The target was a DUF1064 domain-containing protein from Aquimarina.

Target sequence: MREDFALHYADRRAKERGYDAYRIVYREFVIPAMGSLKFQAYNELWLVTHIDWGLMVKSDYGRYDHWYTKEIRENAHEHGDRIEIVNTRKYQRKIRFLQVILKTNTDDGSKT

Starting minibinder sequence: GKEKLIKLILEVVSKNEKEEKAAKELIAYVEKAIAKGEKEIDLDYIEDIVEKGTDNDNLLNGLYFFAMAYFDGNIDEYEEVIEDYLKEALEEQ

In silico complex, binder last:
């Protein structure tokens, strides 16, 4: 999904889950040829903003086929909890996320 | 359509001889595979063409999605995604 849409999506999703405070971190990962990376993302939302052809993203939120990036435009490609990114190709590939770290109101220092 | 995307690809690569050569070689390979009635394209071969030709991630992805969609006859379904990659690559040139 484009970064500007991902930011709007993050704000809406945080509010829907009862949070009005969150921190945004921009992440880029290089996945080795024929390899994978695994992450733990509890109390977070990982929104795909860029994904190279030949990557598969699996998480507790779902599995997304990278051939269908058209769906990402209309809906946030949202991942969380246990995340695995698999590279099916013989060249390294890149993925970028908007990592949304959900906070309580006291954590962001707001007046309430 | 296909013709719009090929025109855009050639525009993106027009100032880089290495990228231009790779894009033309890729297009020629896919068209030849279609004309021969091949049941599948050689993914390893197209990767070698593209990876040798460019370090630009957006151009790389635009070319991969184009090759797959063109060979499979799915250009209309993927045109917007391919165009988005190619326009981003064009802005970076």
């Amino acid at each position: 999904m484009r970064e500007d849409f991902a930011l709007h999506y993050a704000d809406r999703r945080a509010k829907e889950r009862g949070y009005d405070a969150y921190r945004i971190v921009y992440r880029e990962f290089v996945i080795p040829a024929m390899g994978s990376l695994k992450f733990q993302a509890y109390n977070e939302l990982w929104l795909v903003t860029h994904i190279d052809w030949g990557l598969m993203v699996k998480s507790d939120y779902g599995r997304y086929d990278h051939w269908y990036t058209k769906e990402i435009r209309e809906n946030a490609h949202e991942h969380g909890d246990r995340i695995e990114i698999v590279n099916t190709r013989k060249y390294q590939r890149k993925i970028r996320f908007l990592q949304v770290i959900l906070k309580t109101n006291t954590d962001d220092g707001s007046k309430t | 359509g296909k013709e719009k995307l090929i025109k855009l690809i050639l525009e993106v690569v027009s100032k880089n001889e290495k990228e231009e050569k790779a894009a033309k070689e890729l297009i020629a390979y896919v068209e030849k595979a279609i004309a021969k009635g091949e049941k599948e394209i050689d993914l390893d071969y197209i990767e070698d063409i593209v990876e040798k030709g460019t370090d630009n991630d957006n151009l790389l992805n635009g070319l991969y999605f184009f090759a797959m969609a063109y060979f499979d006859g799915n250009i209309d379904e993927y045109e917007e995604v391919i165009e988005d990659y190619l326009k981003e690559a064009l802005e970076e040139q």

All structures and binding outcomes here came from prediction, not from measurement.

As for D48->W with Y64->M, the first candidate ended up with weaker predicted binding than the starting design, which remained the baseline. On binder helix 3, D48 had formed a salt bridge with target K90 and a hydrogen bond to target Y91; on helix 4, Y64 had rested against target W53. The candidate had no reliable pose, and either the lost charge or the lost aromatic ring could have been responsible.

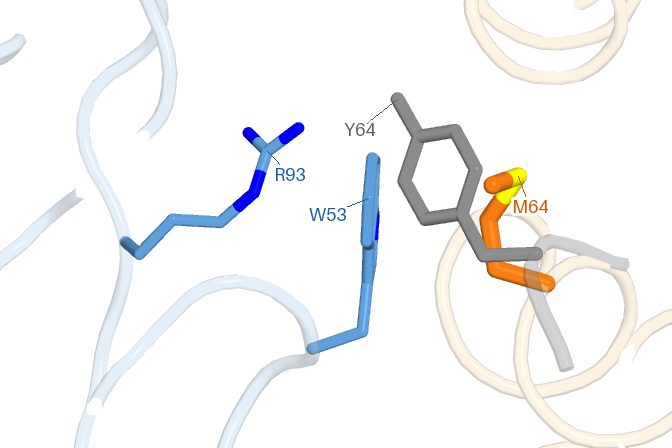
Y64->M near target W53 and R93, with the old side chain gray, the new one orange and target residues blue. In every panel, a dashed line is a polar contact in that particular model; the description keeps to bonds found in a majority of the models.

When E51->D and E80->R were introduced, predicted binding weakened. On helix 3, D51 preserved the glutamate's contacts with target Y91 and R93. On helix 5, R80 gave up a salt bridge to target R73, while binder Y64 gained a hydrogen bond to target R93. The charge reversal was a plausible cause, but the shorter acid may also have mattered.

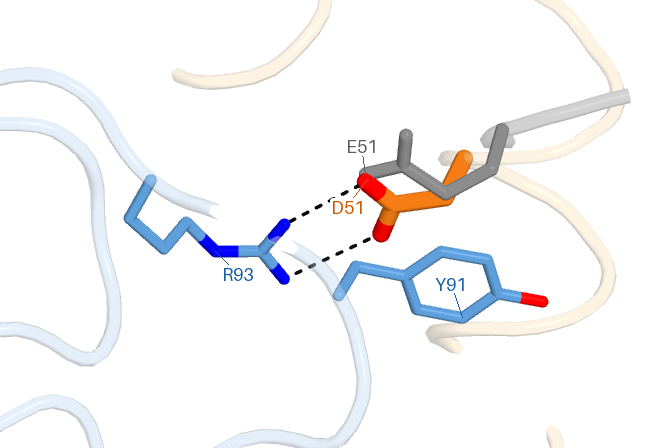
E51->D near target Y91 and R93.

The predicted effect of N61->L, F65->V and Y78->S, judged against the baseline, was a large reduction in binding. On helix 4, N61 had hydrogen-bonded to target D52 and the backbone of W53, and F65 had leaned on target W53 and W67. Y78, on helix 5, had only grazed the target. No dependable pose emerged, and the blame could not be apportioned.

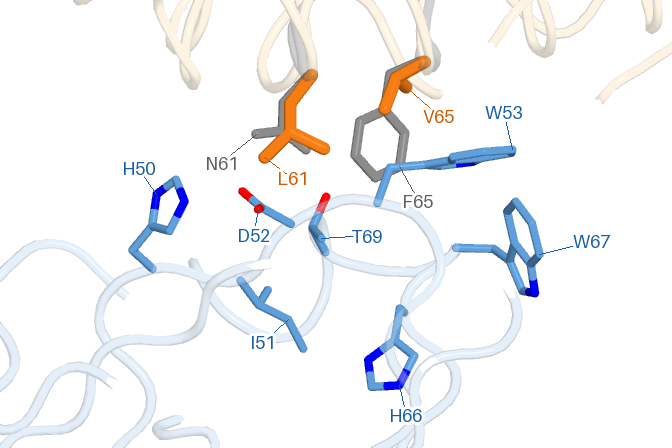
N61->L and F65->V, overlaid on the earlier pose, near target D52, W53 and W67.

With Y78->R, the computed verdict was essentially no change, and the baseline stayed. Tyrosine had brushed target W67 and Y68, and arginine brushed target Y68 and T69. So peripheral a side chain probably contributed little either way.

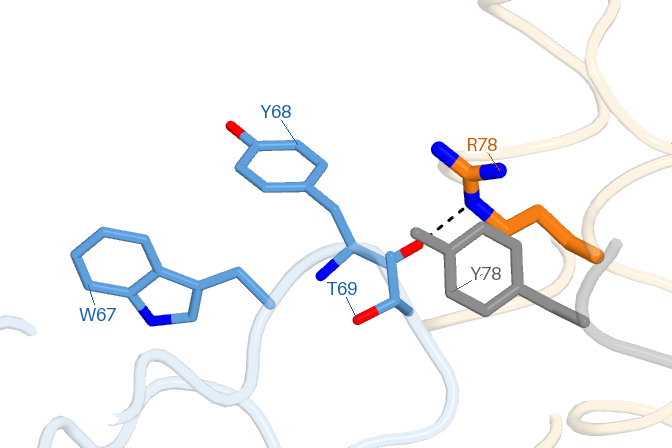
Y78->R near target W67, Y68 and T69.

A look at L43->D suggested great harm to predicted binding. This helix 3 leucine had nestled against target W53 and R89, and the candidate could not be placed reliably. Aspartate might seem a good partner for arginine, but it likely removed needed nonpolar surface.

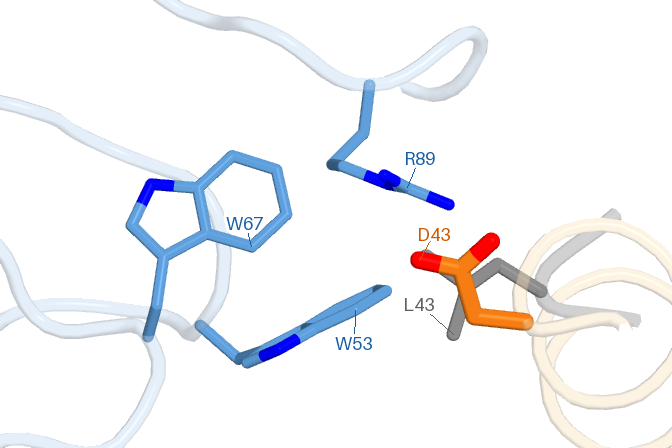
L43->D near target W53, W67 and R89.

As for N61->I, the binder ended up with far weaker predicted binding and no trustworthy pose. Isoleucine could not reproduce the amide's hydrogen bonds to target D52 and the W53 backbone. Covering such polar groups without satisfying them is generally costly, and probably was here.

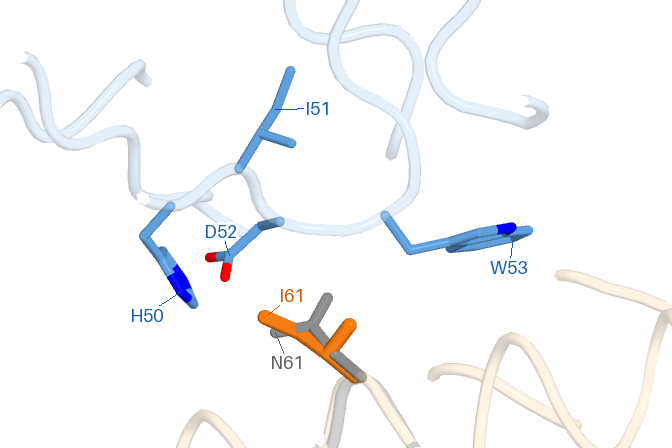
N61->I, overlaid on the earlier pose, near target I51, D52 and W53.

When D57->E and N58->Y were introduced on helix 4, predicted binding improved, and this candidate became the baseline. D57 had paired with target K94 but lay near the like charge of target D52. The longer E57 stood clear of D52, lay against target H50 and bridged to both K94 and R96. Y58 touched the target only lightly, as N58 had, and binder D72 gained a hydrogen bond to target Y68. Extra reach seemed useful, although the substitutions had arrived together.

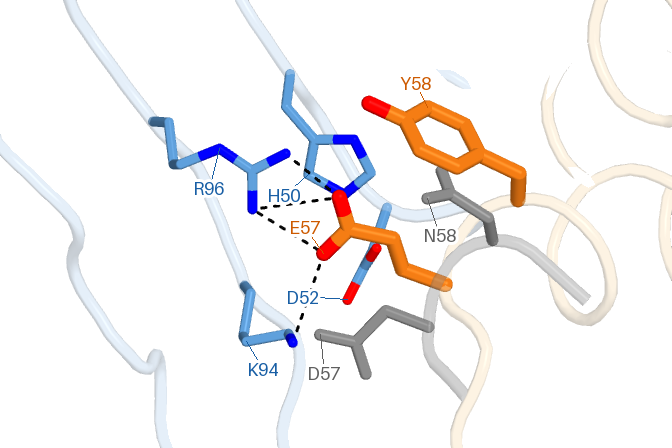
D57->E and N58->Y near target H50, D52, K94 and R96.

The predicted effect of E51->W, V81->Q and Y85->S was a steep reduction in binding, leaving the pose uncertain. Tryptophan could not maintain E51's salt bridge with target R93. On helix 5, Y85 had hydrogen-bonded to target H66, whereas V81 had made no lasting target contact. Any of these changes could have contributed.

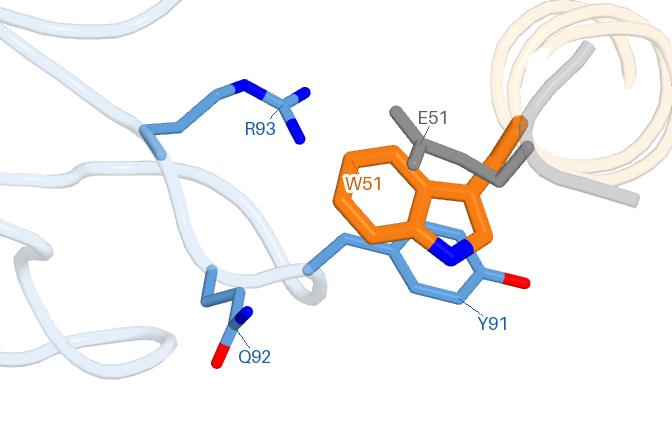
E51->W near target Y91, Q92 and R93.

With L43->E, the computed verdict was impaired binding. Glutamate formed a salt bridge with target R89, where leucine had simply packed. However, binder D44, F65 and M68 lost packing against target K90, W67 and Y68, respectively, though F65 picked up target T69. As with aspartate, charge appeared to be a poor exchange for a hydrophobic side chain.

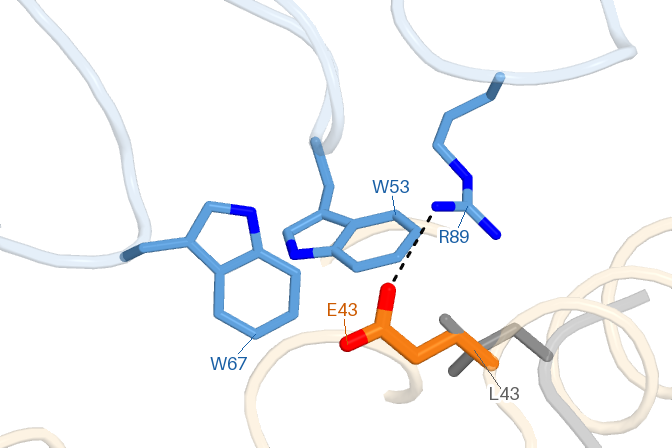
L43->E near target W53, W67 and R89.

A look at D44->A, D48->E and N74->H suggested severe damage to predicted binding, with no credible pose. D44 and D48, on helix 3, had formed salt bridges with target R89 and K90, respectively, while loop residue N74 had merely skimmed target Y68. Disturbing the acids was the likeliest explanation, though neither was tested alone.

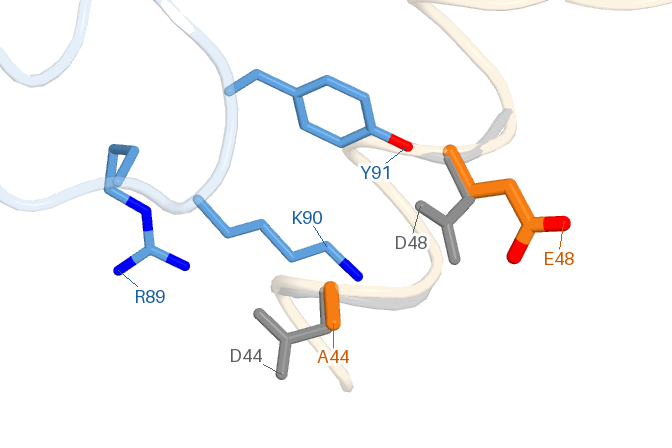
D44->A and D48->E, overlaid on the earlier pose, near target R89, K90 and Y91.

As for E47->R, the binder ended up with much poorer predicted binding and no settled pose. From helix 3, E47 had lain against target W53 and Y91 and bridged to target R89 and R93. A positive charge between those arginines presumably turned attraction into repulsion.

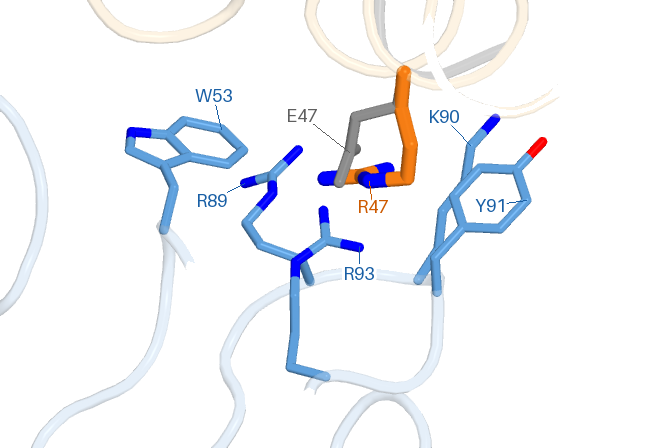
E47->R, overlaid on the earlier pose, near target W53, R89, Y91 and R93.

When E57->D was introduced, predicted binding weakened. Aspartate kept target H50 and K94 but lost the bridge to R96 and again lay near D52; binder D72 also lost its hydrogen bond to target Y68. Because binder Y58 was unchanged, this reversal showed that glutamate had contributed to the earlier gain, probably through its length.

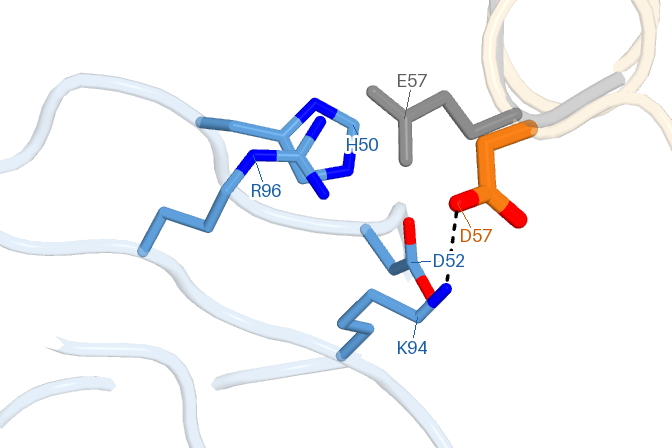
E57->D near target H50, D52, K94 and R96.

The predicted effect of F65->I was an improvement in binding, and it was carried into the baseline. Phenylalanine had spread across target W53, H66, W67 and Y68, while isoleucine met only H66. Binder Y58 gained a hydrogen bond to target R96, and binder N61 traded its bond to target D52 for one to the I51 backbone, although binder E57 now lay near D52. The smaller side chain may have let helix 4 settle more favorably.

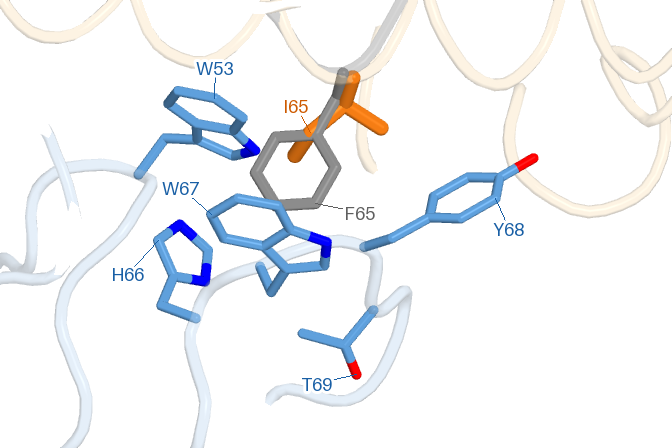
F65->I near target W53, H66, W67 and Y68.

With D48->N and I65->L, the computed verdict was heavy impairment of binding, and the pose was unresolved. Asparagine lacked the charge that had paired with target K90, and leucine reshaped the side chain that had met target H66. Both substitutions looked conservative, yet together they were poorly tolerated.

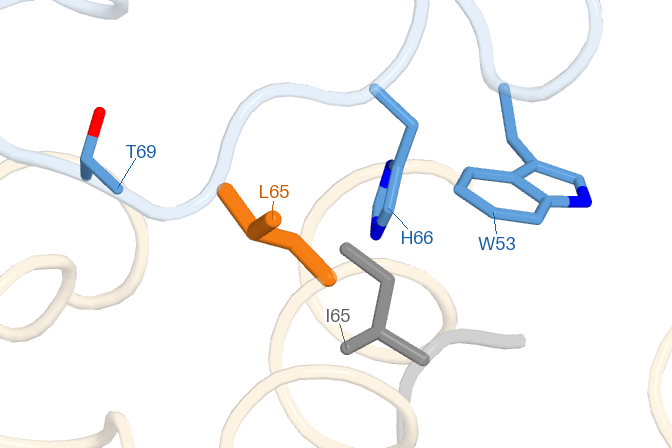
I65->L near target W53, H66 and T69.

A look at L60->K, M68->W and Y78->R suggested a gain in predicted binding, so the baseline took all three. The contacts did not explain it. On helix 4, K60 brought a like charge near target R93, where leucine had made no regular contact, and W68 only grazed target W67, where methionine had packed against W53, W67 and Y68. R78 exchanged packing on target Y68 and K70 for glancing contacts along H66 to T69.

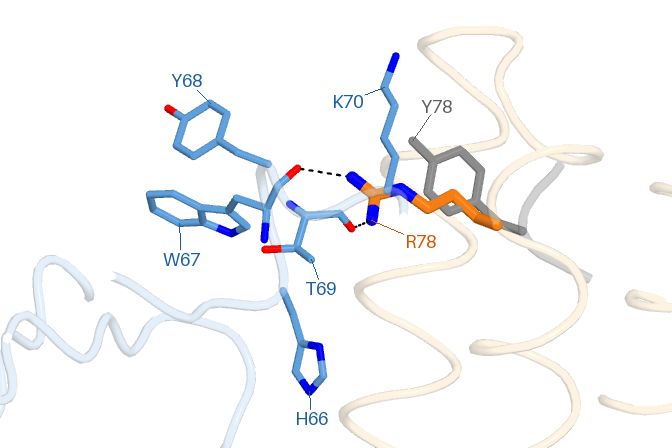
Y78->R near target H66, W67, Y68, T69 and K70.

As for E51->D, now tried alone, the binder ended up far weaker in predicted binding. The shorter acid lost its packing on target Y91 and scarcely reached target R93. Binder D48 also lost its bridge to target K90, though binder W68 gained contact with target W53. Length evidently mattered alongside charge, more visibly here than in the earlier paired substitution.

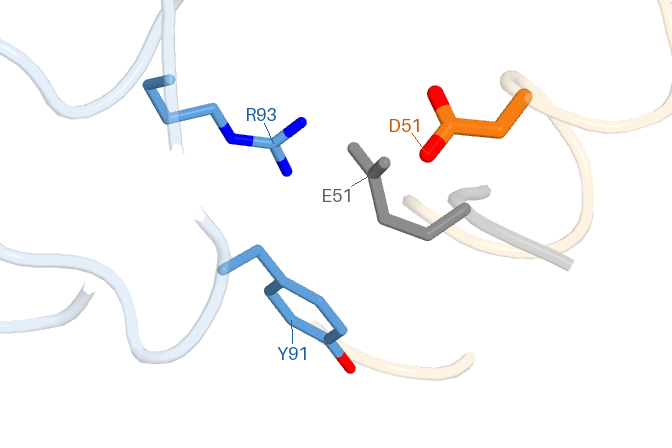
E51->D near target Y91 and R93.

When E57->D, N61->Q and R78->Y were introduced, predicted binding weakened sharply. D57 paired with target K94 but let go of H50 and R96. Q61 kept the hydrogen bond to the target's W53 backbone but lost that to I51, and Y78 leaned on target K70. Binder I65 and Y85 both lost their contacts with target H66. Shortening residue 57 had been unfavorable before, but the other substitutions may have added to the cost.

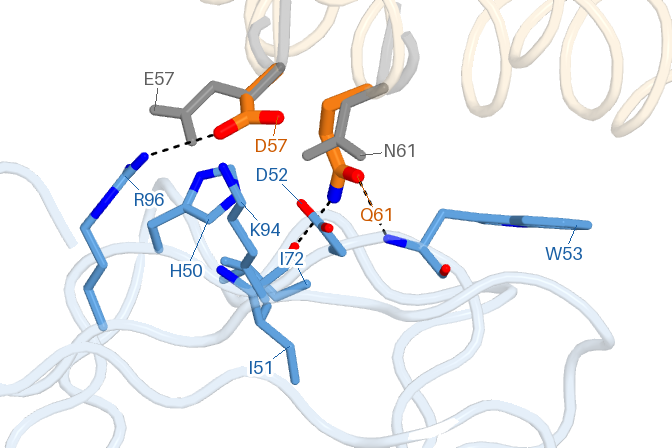
N61->Q and E57->D near target H50, I51, W53, K94 and R96.

The predicted effect of N74->E with R78->P was an improvement in binding, giving a new baseline. N74 had held no persistent contact, whereas E74 lay against target Y68 and made backbone-to-backbone hydrogen bonds with target T69 and K70. P78 gave up arginine's light contacts. Binder D76 gained a backbone hydrogen bond to target T69, while binder E77 lost a salt bridge to target K70. Proline may have helped shape the preceding loop, but neither substitution was isolated.

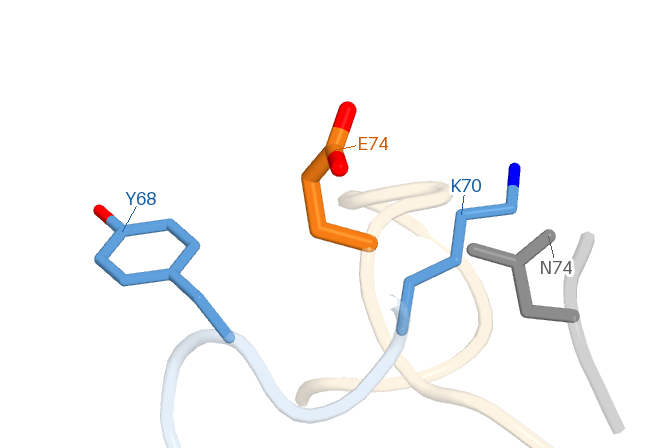
N74->E near target Y68 and K70, with the old binder overlaid on the new pose.

That candidate was the best overall, with a confidently modelled interface and far better predicted binding than the start. It carried D57->E, N58->Y, L60->K, F65->I, M68->W, N74->E and Y78->P.

Final sequence: GKEKLIKLILEVVSKNEKEEKAAKELIAYVEKAIAKGEKEIDLDYIEDIVEKGTDNEYLKNGLYIFAWAYFDGEIDEPEEVIEDYLKEALEEQ

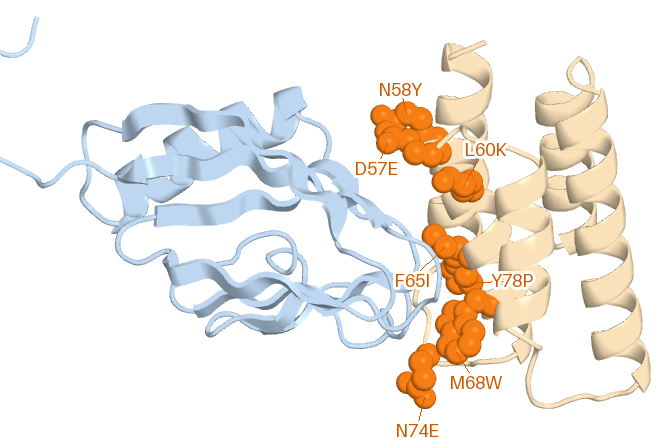
The whole final complex, with the target pale blue, the binder pale orange and side chains that differ from the start as orange spheres.

For this target, the predictions favored an acidic face on binder helix 3, with D44, E47, D48 and E51 meeting target R89, K90, Y91 and R93; the evidence was clearest for E47 and E51. Around target W53, they favored hydrophobic L43 and retained aromatic Y64. On helix 4, they preferred asparagine at 61 to bond with the target backbone, glutamate at 57 to reach target R96, and isoleucine over phenylalanine at 65, which joined binder Y85 against target H66. Binder W68 and the loop around E74 engaged target W67 to K70, although those residues succeeded only in combinations. The predictions argued against an acid at 43, a positive charge at 47, a hydrophobic residue at 61, and shortening the glutamates at 51 or 57.